# A nanobody on the surface of 5-formyltetrahydrofolate cyclo-ligase

The surface covered by this nanobody was made largely of loops, with a helix along one edge and some protruding aromatic and charged side chains. It belonged to 5-formyltetrahydrofolate cyclo-ligase from Planococcaceae. All structures and outcomes here were computed: a score for the predicted interface decided each comparison, with no assay involved.

Target sequence: MDKSSQRKDMITQLKAMDSEEHREKSDSIIKFFLEDEAFQQAEVIGLTISAFPEVDTRRLIEECWKAGKKTAIPKCEPLSRGMAFRMIEDFSQLETVYMKLLEPIIEKTELVEPEQIDLLIVPGVVFSHDGYRIGFGGGYYDRYLTKYTGPTRSLAFAAQLCESVPVESHDIPVQRIYTEYGCSETKQVDR

Starting nanobody: QVKLQESGGGLVQPGGSLRLSCASSVPIKIIYVMGWYRQAPGKQRELVAGIDNNGTTAYADSVKGRFTISRDDAKNTVFLQMNSLTTEDTAVYYCNAEKMEGRIADDYWGQGTQVTVSS

Modelled complex:
């Protein structure tokens, strides 16, 4: 099955989750993640603003702020298929862009270079237990990970884990995955 | 599903001009990014020019000032105007569209059109 079909099948499966189940599992994932030692030490967290059926990151962002941490949110650069992270401290610094995605308002935010991000939460649709992923397409995070060398984590529902995903020699795995059951051990750590 | 059809390729002398067209089976205003790539024999496919759904453009350094990408939303077509052509511009030119549904991005490719610059 090609990557495009695997993405769509997984998204369909996750969308079958009712809102209570989605909220409860997202809360459990966040609870385990908040105990992560790299998270506890980090001052600047890079992460996305989630959209259903992704793990709900809005509450995680609020927890970061309560803990005195800063959050950097990506803005896509579609012509290069790159991303620029920008610091937000309030949700009013976001705008709706293409097809209901939320991104930082450039004029209200400061650019964050990869070296300034202490911990990056990497999104994905399907994950292997070794930390490899099928992303959302376009290769945006794959490109960013060539520049970002700090710690990485992913938040995923357990249903998003599978035995294997297609891997190419230049693919960069995430170092640790959290599910509603806790930390899922990865067997490879490249970073 | 997006289908892309390129046209406008052909044989041209150095210094000449060509205009490539890429017709889309869906409205291009719902496509995130459209672009032109080219592949010369024995070389890897490379980006030539891109245009996003806001009209922002980008060009490879090798074509800046000579090539212009544009779009016509009413015709569902993206154009590449190629001026001051040299033999190094000889390649198969491919149209690409990146379409997003939610956060998922899919790439679509045309079959390509040959451009040959020869005296």
């Amino acid at each position: 099955m090609d990557k495009s079909s695997q993405r769509k099948d997984m998204i369909t499966q996750l969308k079958a989750m009712d809102s209570e189940e989605h909220r409860e599992k997202s809360d459990s994932i966040i609870k385990f993640f908040l105990e992560d030692e790299a998270f506890q030490q980090a001052e600047v967290i890079g992460l996305t603003i989630s959209a259903f059926p992704e793990v709900d990151t809005r509450r995680l962002i609020e927890e970061c702020w309560k803990a005195g941490k800063k959050t950097a949110i990506p803005k896509c650069e579609p012509l290069s298929r790159g991303m620029a992270f920008r610091m937000i401290e309030d949700f009013s610094q976001l705008e709706t862009v293409y097809m209901k995605l939320l991104e930082p308002i450039i004029e209200k935010t400061e650019l964050v270079e990869p070296e300034q991000i202490d911990l990056l939460i990497v999104p994905g649709v399907v994950f292997s237990h070794d930390g490899y992923r099928i992303g959302f397409g376009g290769g945006y995070y794959d490109r960013y990970l060539t520049k970002y060398t700090g710690p990485t984590r992913s938040l995923a529902f357990a249903a998003q884990l599978c035995e294997s995903v297609p891997v190419e020699s230049h693919d960069i795995p995430v170092q640790r995955i959290y599910t509603e059951y806790g930390c899922s051990e990865t067997k490879q750590v490249d970073r | 599903q997006v289908k892309l059809q390129e046209s406008g390729g052909g044989l041209v002398q150095p210094g000449g001009s060509l205009r490539l067209s890429c017709a889309s089976s869906v409205p291009i205003k719902i496509i995130y990014v459209m672009g032109w790539y080219r592949q010369a024999p024995g070389k890897q496919r490379e980006l030539v020019a891109g245009i996003d759904n806001n009209g922002t453009t980008a060009y490879a350094d090798s074509v800046k000032g000579r090539f212009t990408i544009s779009r016509d939303d009413a015709k569902n077509t993206v154009f590449l105007q190629m001026n001051s052509l040299t033999t190094e511009d000889t390649a198969v030119y491919y149209c690409n569209a990146e379409k997003m549904e939610g956060r998922i991005a899919d790439d679509y490719w045309g079959q390509g059109t040959q451009v040959t610059v020869s005296s």

Numbering runs sequentially along each chain, without an antibody scheme. In the starting model, the binder's CDR1 and CDR2 loops lay against target Pro78, Leu79 and Tyr98. CDR3 reached target Arg81 and Tyr98, Glu54 and Phe136, and the helix bearing Arg7 and Lys8. Each mutant was made from, and compared with, the best design so far, called the reference.

## CDR3 and the neighbouring loops

The first mutant was E98M+K99F. Binder Glu98 had packed against target Arg81 and Tyr140, forming a salt bridge with the former and a hydrogen bond with the latter, while binder Lys99 had no steady contact. Predicted affinity was essentially unchanged, and the starting design remained the reference. Met98 kept the packing without the polar bonds, and Phe99 only grazed target Tyr98, suggesting that position 98 did not need a negative charge.

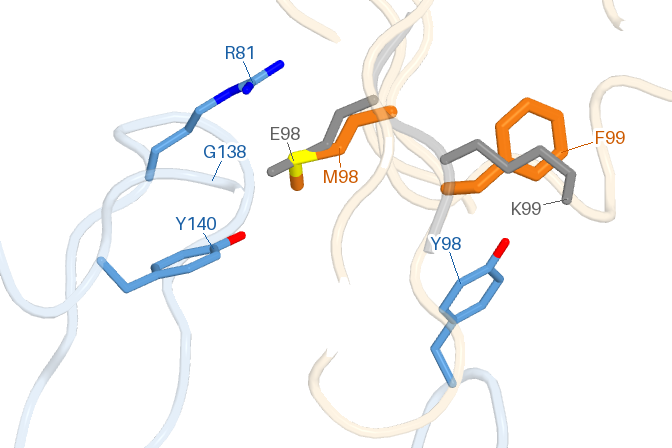
E98M+K99F near target Arg81, Tyr98 and Tyr140, with old side chains gray, new ones orange and target residues blue. These views use one predicted model apiece and draw its polar contacts as dashes; the text goes by what most predictions agree on, which may be fewer bonds.

Y32D+R103T replaced two well-connected binder residues. Tyr32 had rested on target Pro78 and Tyr98. Arg103 had packed against target Glu54 and Phe136, salt-bridged Glu54 and hydrogen-bonded to the Ile49 backbone. This was a far poorer predicted binder. It could not be placed confidently on the target, so no new contacts could be read. Losing an aromatic ring and a long charged side chain together may have removed two anchors.

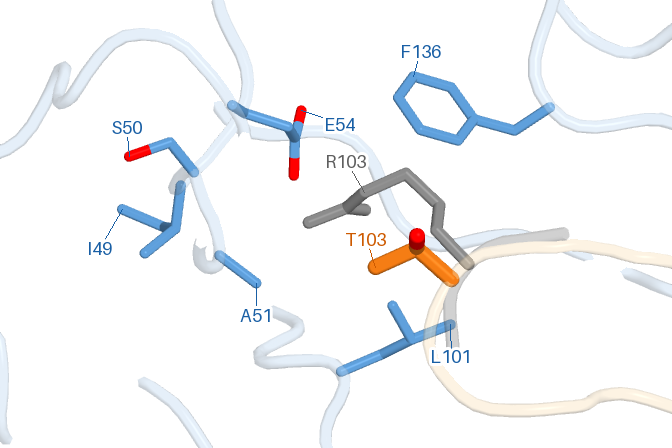
R103T beside target Ile49, Glu54 and Phe136.

In T56R+M100R, binder Thr56 had only brushed target Leu79, whereas Met100 had packed against target Tyr98 and bonded to it through the backbone. Predicted affinity was higher, and this mutant became the reference. Arg56 remained marginal, and Arg100 kept the packing but lacked the backbone hydrogen bond in this model. Arginine can lie favorably against an aromatic ring, but the contacts did not explain the gain.

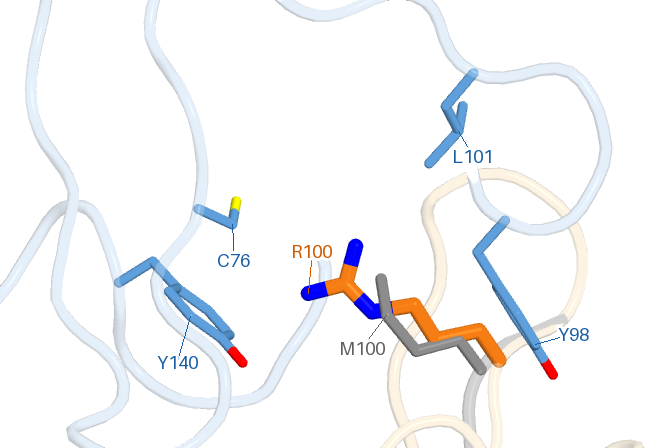
M100R with target Cys76, Tyr98, Leu101 and Tyr140.

R56T+T57L+E101R altered the binder's fringe, where Arg56 and Thr57 had skimmed target Leu79 and Glu101 had no steady partner. The score put it about level with the reference, which was retained. Thr56 packed against Leu79, Leu57 skimmed it, and Arg101 grazed target Met99. Binder Asp106 also lost its salt bridge to target Lys8. Neither that bridge nor Arg56 appeared essential, although opposing effects could have cancelled.

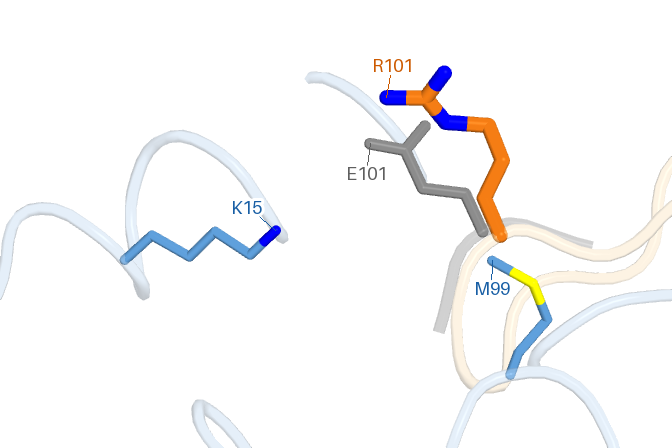
E101R near target Lys15 and Met99.

E98R+G102Y reversed the charge of binder Glu98, the partner of target Arg81 and Tyr140, and enlarged Gly102, which had lightly touched target Leu101. Predicted affinity was much lower. Arg98 hydrogen-bonded to target Tyr140 and the Pro78 backbone, but brought its positive charge close to Arg81. Tyr102 packed against target Phe52 and Pro53 and bonded to Ala51 and Glu54, while binder Ala105 lost its packing on target Gly137. Repulsion, or a loop strained by losing glycine, may have outweighed the added contacts.

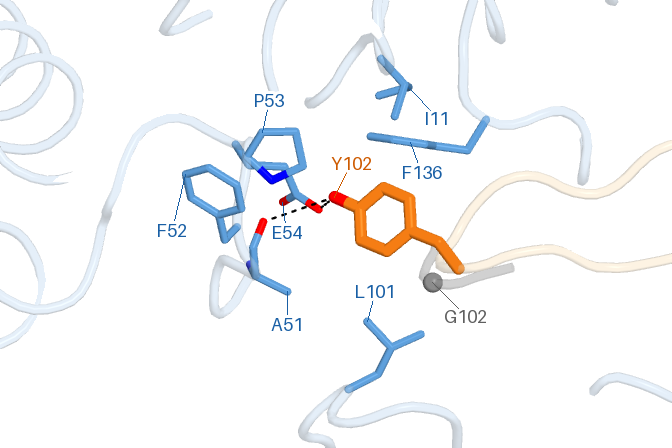
G102Y among target Ala51, Phe52, Pro53 and Glu54.

## The Pro78 loop and the Arg7 helix

Y32F+G50L+I51Y+I104R spanned all three binder loops. Tyr32 had contacted target Pro78 and Tyr98, Gly50 and Ile51 had grazed target Leu79, and Ile104 had packed against target Arg7, Ile11 and Phe136. The mutant was inferior by the score. Phe32 kept both partners and Leu50 packed against Leu79, but Tyr51 had no steady contact and Arg104 merely brushed Phe136. Binder Asn96 also lost its hydrogen bond to target Arg81. A positive side chain plausibly suited the greasy patch beside Arg7 poorly, though the four edits could not be separated.

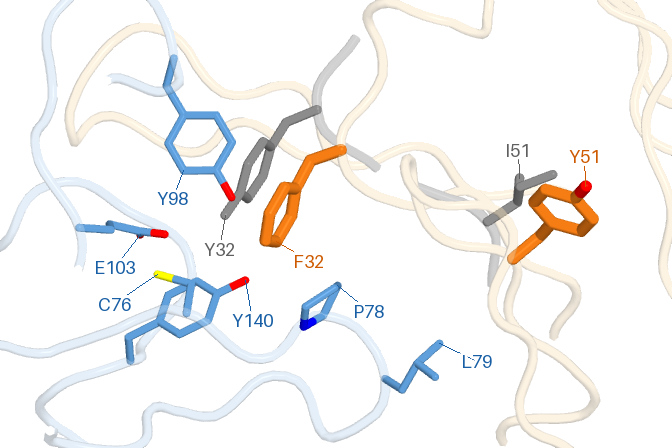
Y32F+I51Y near target Pro78, Leu79 and Tyr98.

Next came N53Y+E98M+I104L+D106E. Binder Asn53 had packed against target Tyr98, Glu98 against Arg81 and Tyr140, and Ile104 against Arg7, Ile11 and Phe136. Binder Asp106 had salt-bridged target Arg7 and Lys8. The result was a better predicted binder and the new reference. Tyr53 covered both Pro78 and Tyr98, and binder Tyr32 gained a backbone hydrogen bond to Tyr98. Met98 kept its packing and Leu104 held Arg7 and Phe136, while Glu106 scarcely reached the helix. The wider aromatic contact may have helped, and the gain came despite lost salt bridges at positions 98 and 106.

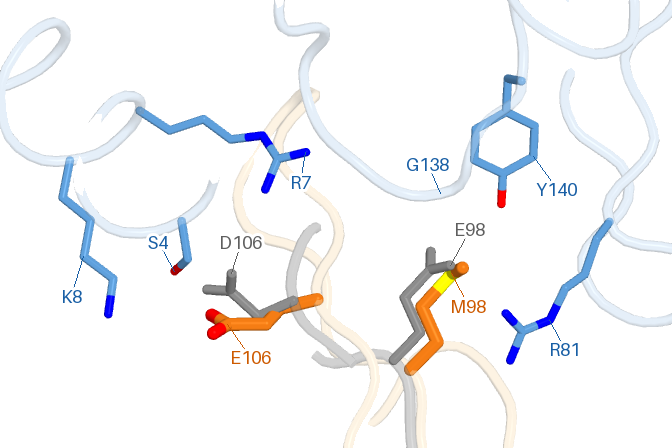
E98M+D106E with target Arg7, Lys8, Arg81 and Tyr140.

In I31L+D52E+A105D, binder Ile31 had grazed target Tyr98, and Asp52 had packed against target Pro78 and Leu79, close to the like-charged Glu77. Binder Ala105 had lain on target Gly137, with a backbone-to-backbone hydrogen bond to Phe136. Predicted affinity came out lower. Leu31 and Glu52 made the same contacts as their predecessors, and Asp105 kept the bond while extending to target Gly138. Binder Tyr32, however, lost its backbone bond. A charge against the glycine loop, or a longer acid near Glu77, may have unsettled the fit.

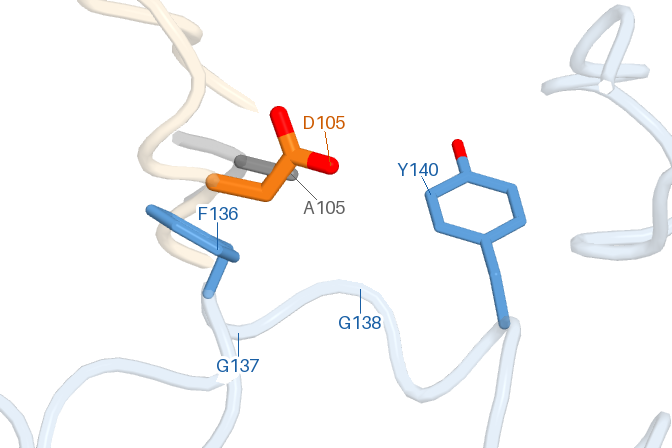
A105D against target Phe136, Gly137 and Gly138.

## The rim around Tyr98

I28V+I31M+K99L involved binder residues with little direct contact: Ile28 had no steady partner, and Ile31 and Lys99 had only brushed target Tyr98. This mutant was superior by the score, and all three edits were carried forward. Val28 still made no steady contact, and Met31 and Leu99 stayed marginal. The contacts offered no explanation, though an effect on loop shape was possible.

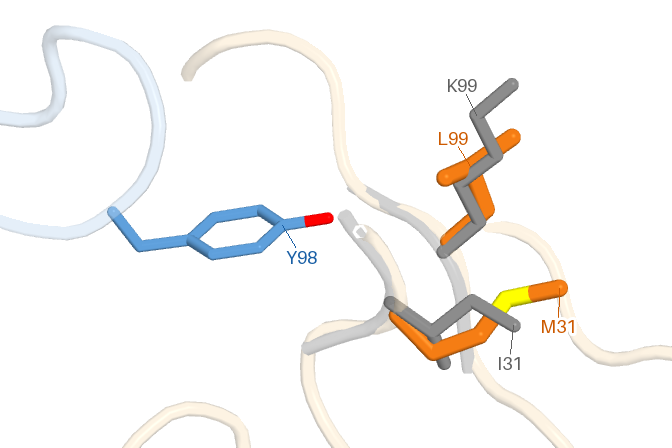
I31M+K99L beside target Tyr98.

## The Glu54 site and the Pro78 to Arg81 stretch

With I51N+D52G+R103I, binder Ile51 had skimmed target Leu79 and Asp52 had packed against Pro78 and Leu79. Binder Arg103 had lain against target Thr48, Glu54 and Phe136, bonding to Glu54 and the Ile49 backbone. Predicted affinity fell far below that of the reference. Asn51 and Gly52 made only glancing contact, and binder Val33 lost Leu79. Ile103 packed against target Pro123 and Phe136 but could form neither polar bond. As with Thr103, the site probably missed arginine's reach and charge, although neither replacement was tested alone.

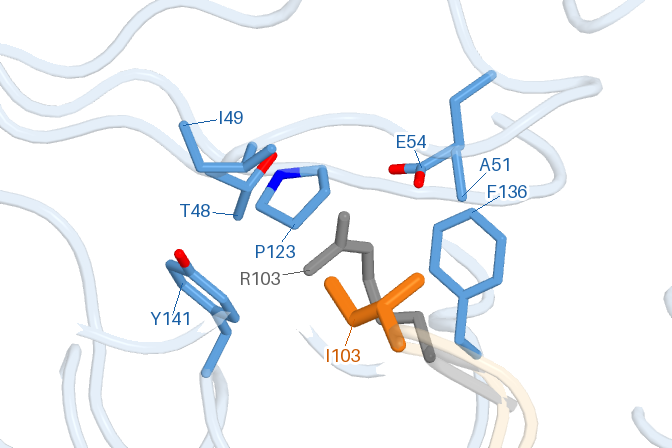
R103I with target Ile49, Glu54, Pro123 and Phe136.

V33K+N96H+G102L+L104I changed four binder positions. Val33 had packed against target Pro78 and Leu79, Asn96 had hydrogen-bonded to target Arg81, Gly102 had grazed target Leu101, and Leu104 had rested on target Arg7 and Phe136. The mutant proved far inferior by the score. Lys33 kept the packing and bonded to the Pro78 backbone, but sat near Arg81, to which His96 still bonded. Leu102 met target Lys100, and Ile104 shifted to target Ile11. This echoed E98R+G102Y, which also put a positive charge near Arg81 and replaced Gly102, so either feature could have been responsible.

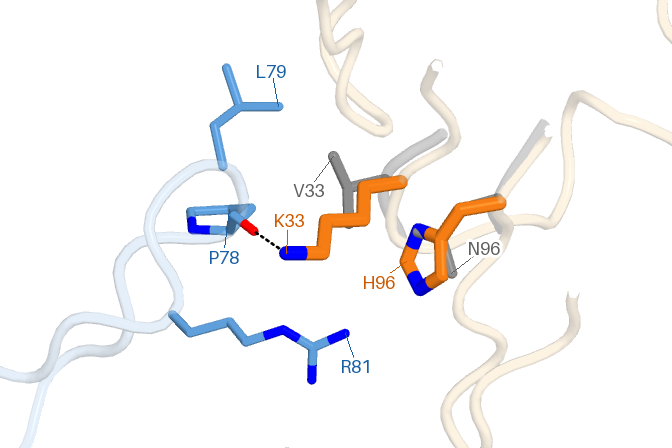
V33K+N96H near target Pro78, Leu79 and Arg81.

Y32M+D52S edited two binder residues that shared target Pro78, with Tyr32 also touching Tyr98 and Asp52 also touching Leu79. It was a much poorer predicted binder. Met32 preserved the packing and the backbone bond, but Ser52 held only Leu79. Binder Val33 lost Leu79 and Tyr53 lost Pro78, while Arg56 gained a salt bridge to target Glu77. The pattern suggested a general loosening around Pro78 that the new bridge could not offset.

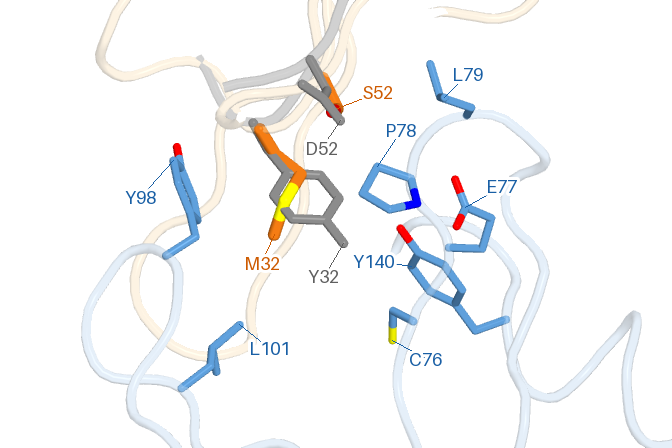
Y32M+D52S with target Glu77, Pro78, Leu79 and Tyr98.

## The face formed by Pro78 and Tyr98

M31F+R56T+L99K+R100M restored three starting residues and put a ring at position 31. Binder Met31 and Leu99 had brushed target Tyr98, and Arg56 had brushed Leu79. In this reference, binder Arg100 had packed against target Tyr98 and Leu101, with a backbone bond to Tyr98. Predicted affinity was lower. Met100 made the same contacts, Phe31 and Lys99 stayed marginal, and Thr56 packed against Leu79. Binder Tyr53 lost target Pro78, which perhaps contributed, but the contacts singled out no edit.

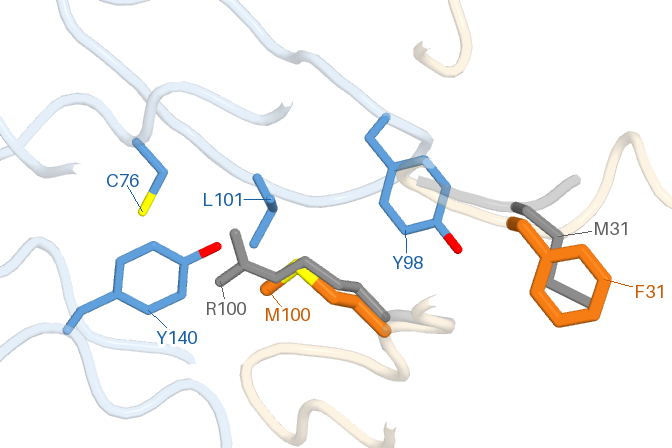
R100M+M31F near target Tyr98 and Leu101.

In Y53Q+L104M, binder Tyr53 had spanned target Pro78 and Tyr98, and Leu104 had packed against target Arg7 and Phe136. The score rated this mutant inferior. Met104 kept both partners, whereas Gln53 had no steady contact, and binder Tyr32 lost its backbone bond. The missing ring was therefore the likelier cause.

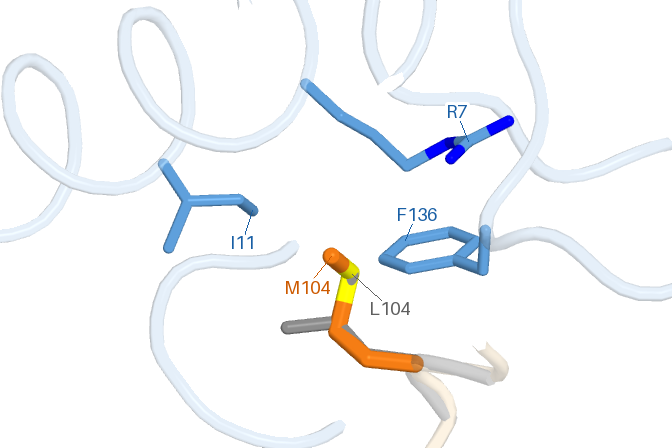
L104M beside target Arg7, Ile11 and Phe136.

D52N+Y53S+T57I lay wholly in the binder's CDR2. Asp52 had contacted target Pro78 and Leu79, Tyr53 had covered Pro78 and Tyr98, and Thr57 had skimmed Leu79. Predicted affinity dropped steeply. Asn52 held only Pro78, Ser53 hardly touched Tyr98, and Ile57 stayed marginal. Binder Val33 again lost Leu79. Serine was probably too small to replace the ring, and the edit at 52 may have added to the loss.

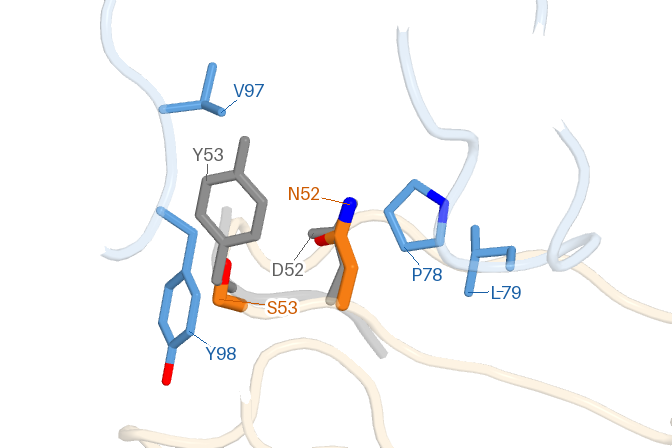
D52N+Y53S with target Pro78, Leu79 and Tyr98.

Y53V+D107S replaced binder Tyr53, on target Pro78 and Tyr98, and binder Asp107, which had salt-bridged target Arg81. This made a far poorer predicted binder. Val53 reached only Tyr98, and Ser107 had no steady contact. Binder Tyr32 lost its backbone bond and Met98 its packing on Arg81. With position 98 already neutral, removing Asp107 left Arg81 without a salt bridge from the binder, which probably compounded the loss of the ring.

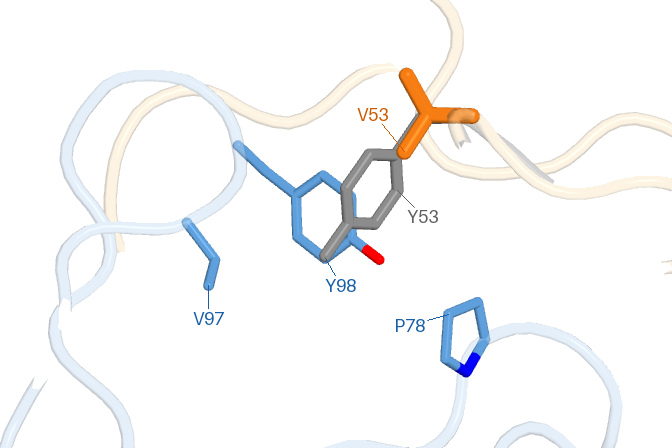
Y53V near target Pro78, Val97 and Tyr98.

## The whole interface

The best design was the reference established by I28V+I31M+K99L, differing from the start by I28V+I31M+N53Y+T56R+E98M+K99L+M100R+I104L+D106E. Its predicted affinity was far higher than the starting nanobody's, and its interface was modelled with confidence.

Final nanobody: QVKLQESGGGLVQPGGSLRLSCASSVPVKIMYVMGWYRQAPGKQRELVAGIDYNGRTAYADSVKGRFTISRDDAKNTVFLQMNSLTTEDTAVYYCNAMLREGRLAEDYWGQGTQVTVSS

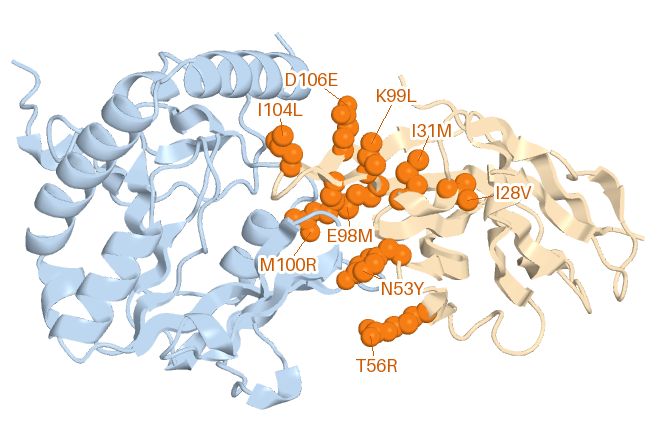
The final complex, with the target pale blue, the binder pale orange and side chains that differ from the start as orange spheres.

Because every mutant combined edits, the preferences at single positions remained inferences. The predictions favored tyrosines at binder positions 32 and 53 to cover target Pro78 and Tyr98, with Val33 and Asp52 against Pro78 and Leu79, and Arg100 on Tyr98. They favored Arg103 for reaching target Glu54 and the Ile49 backbone, a hydrophobic residue such as leucine at 104 beside Phe136, and a small Ala105 against Gly137. Target Arg81 was best served by binder Asn96 and Asp107, with methionine acceptable at 98, while salt bridges from position 106 to the helix appeared dispensable.

The changes to avoid, according to the predictions, were a positive charge near target Arg81 or at binder position 104, bulk in place of binder Gly102, a non-aromatic residue at 32 or 53, and the loss of binder Asp52, Arg103 or Asp107.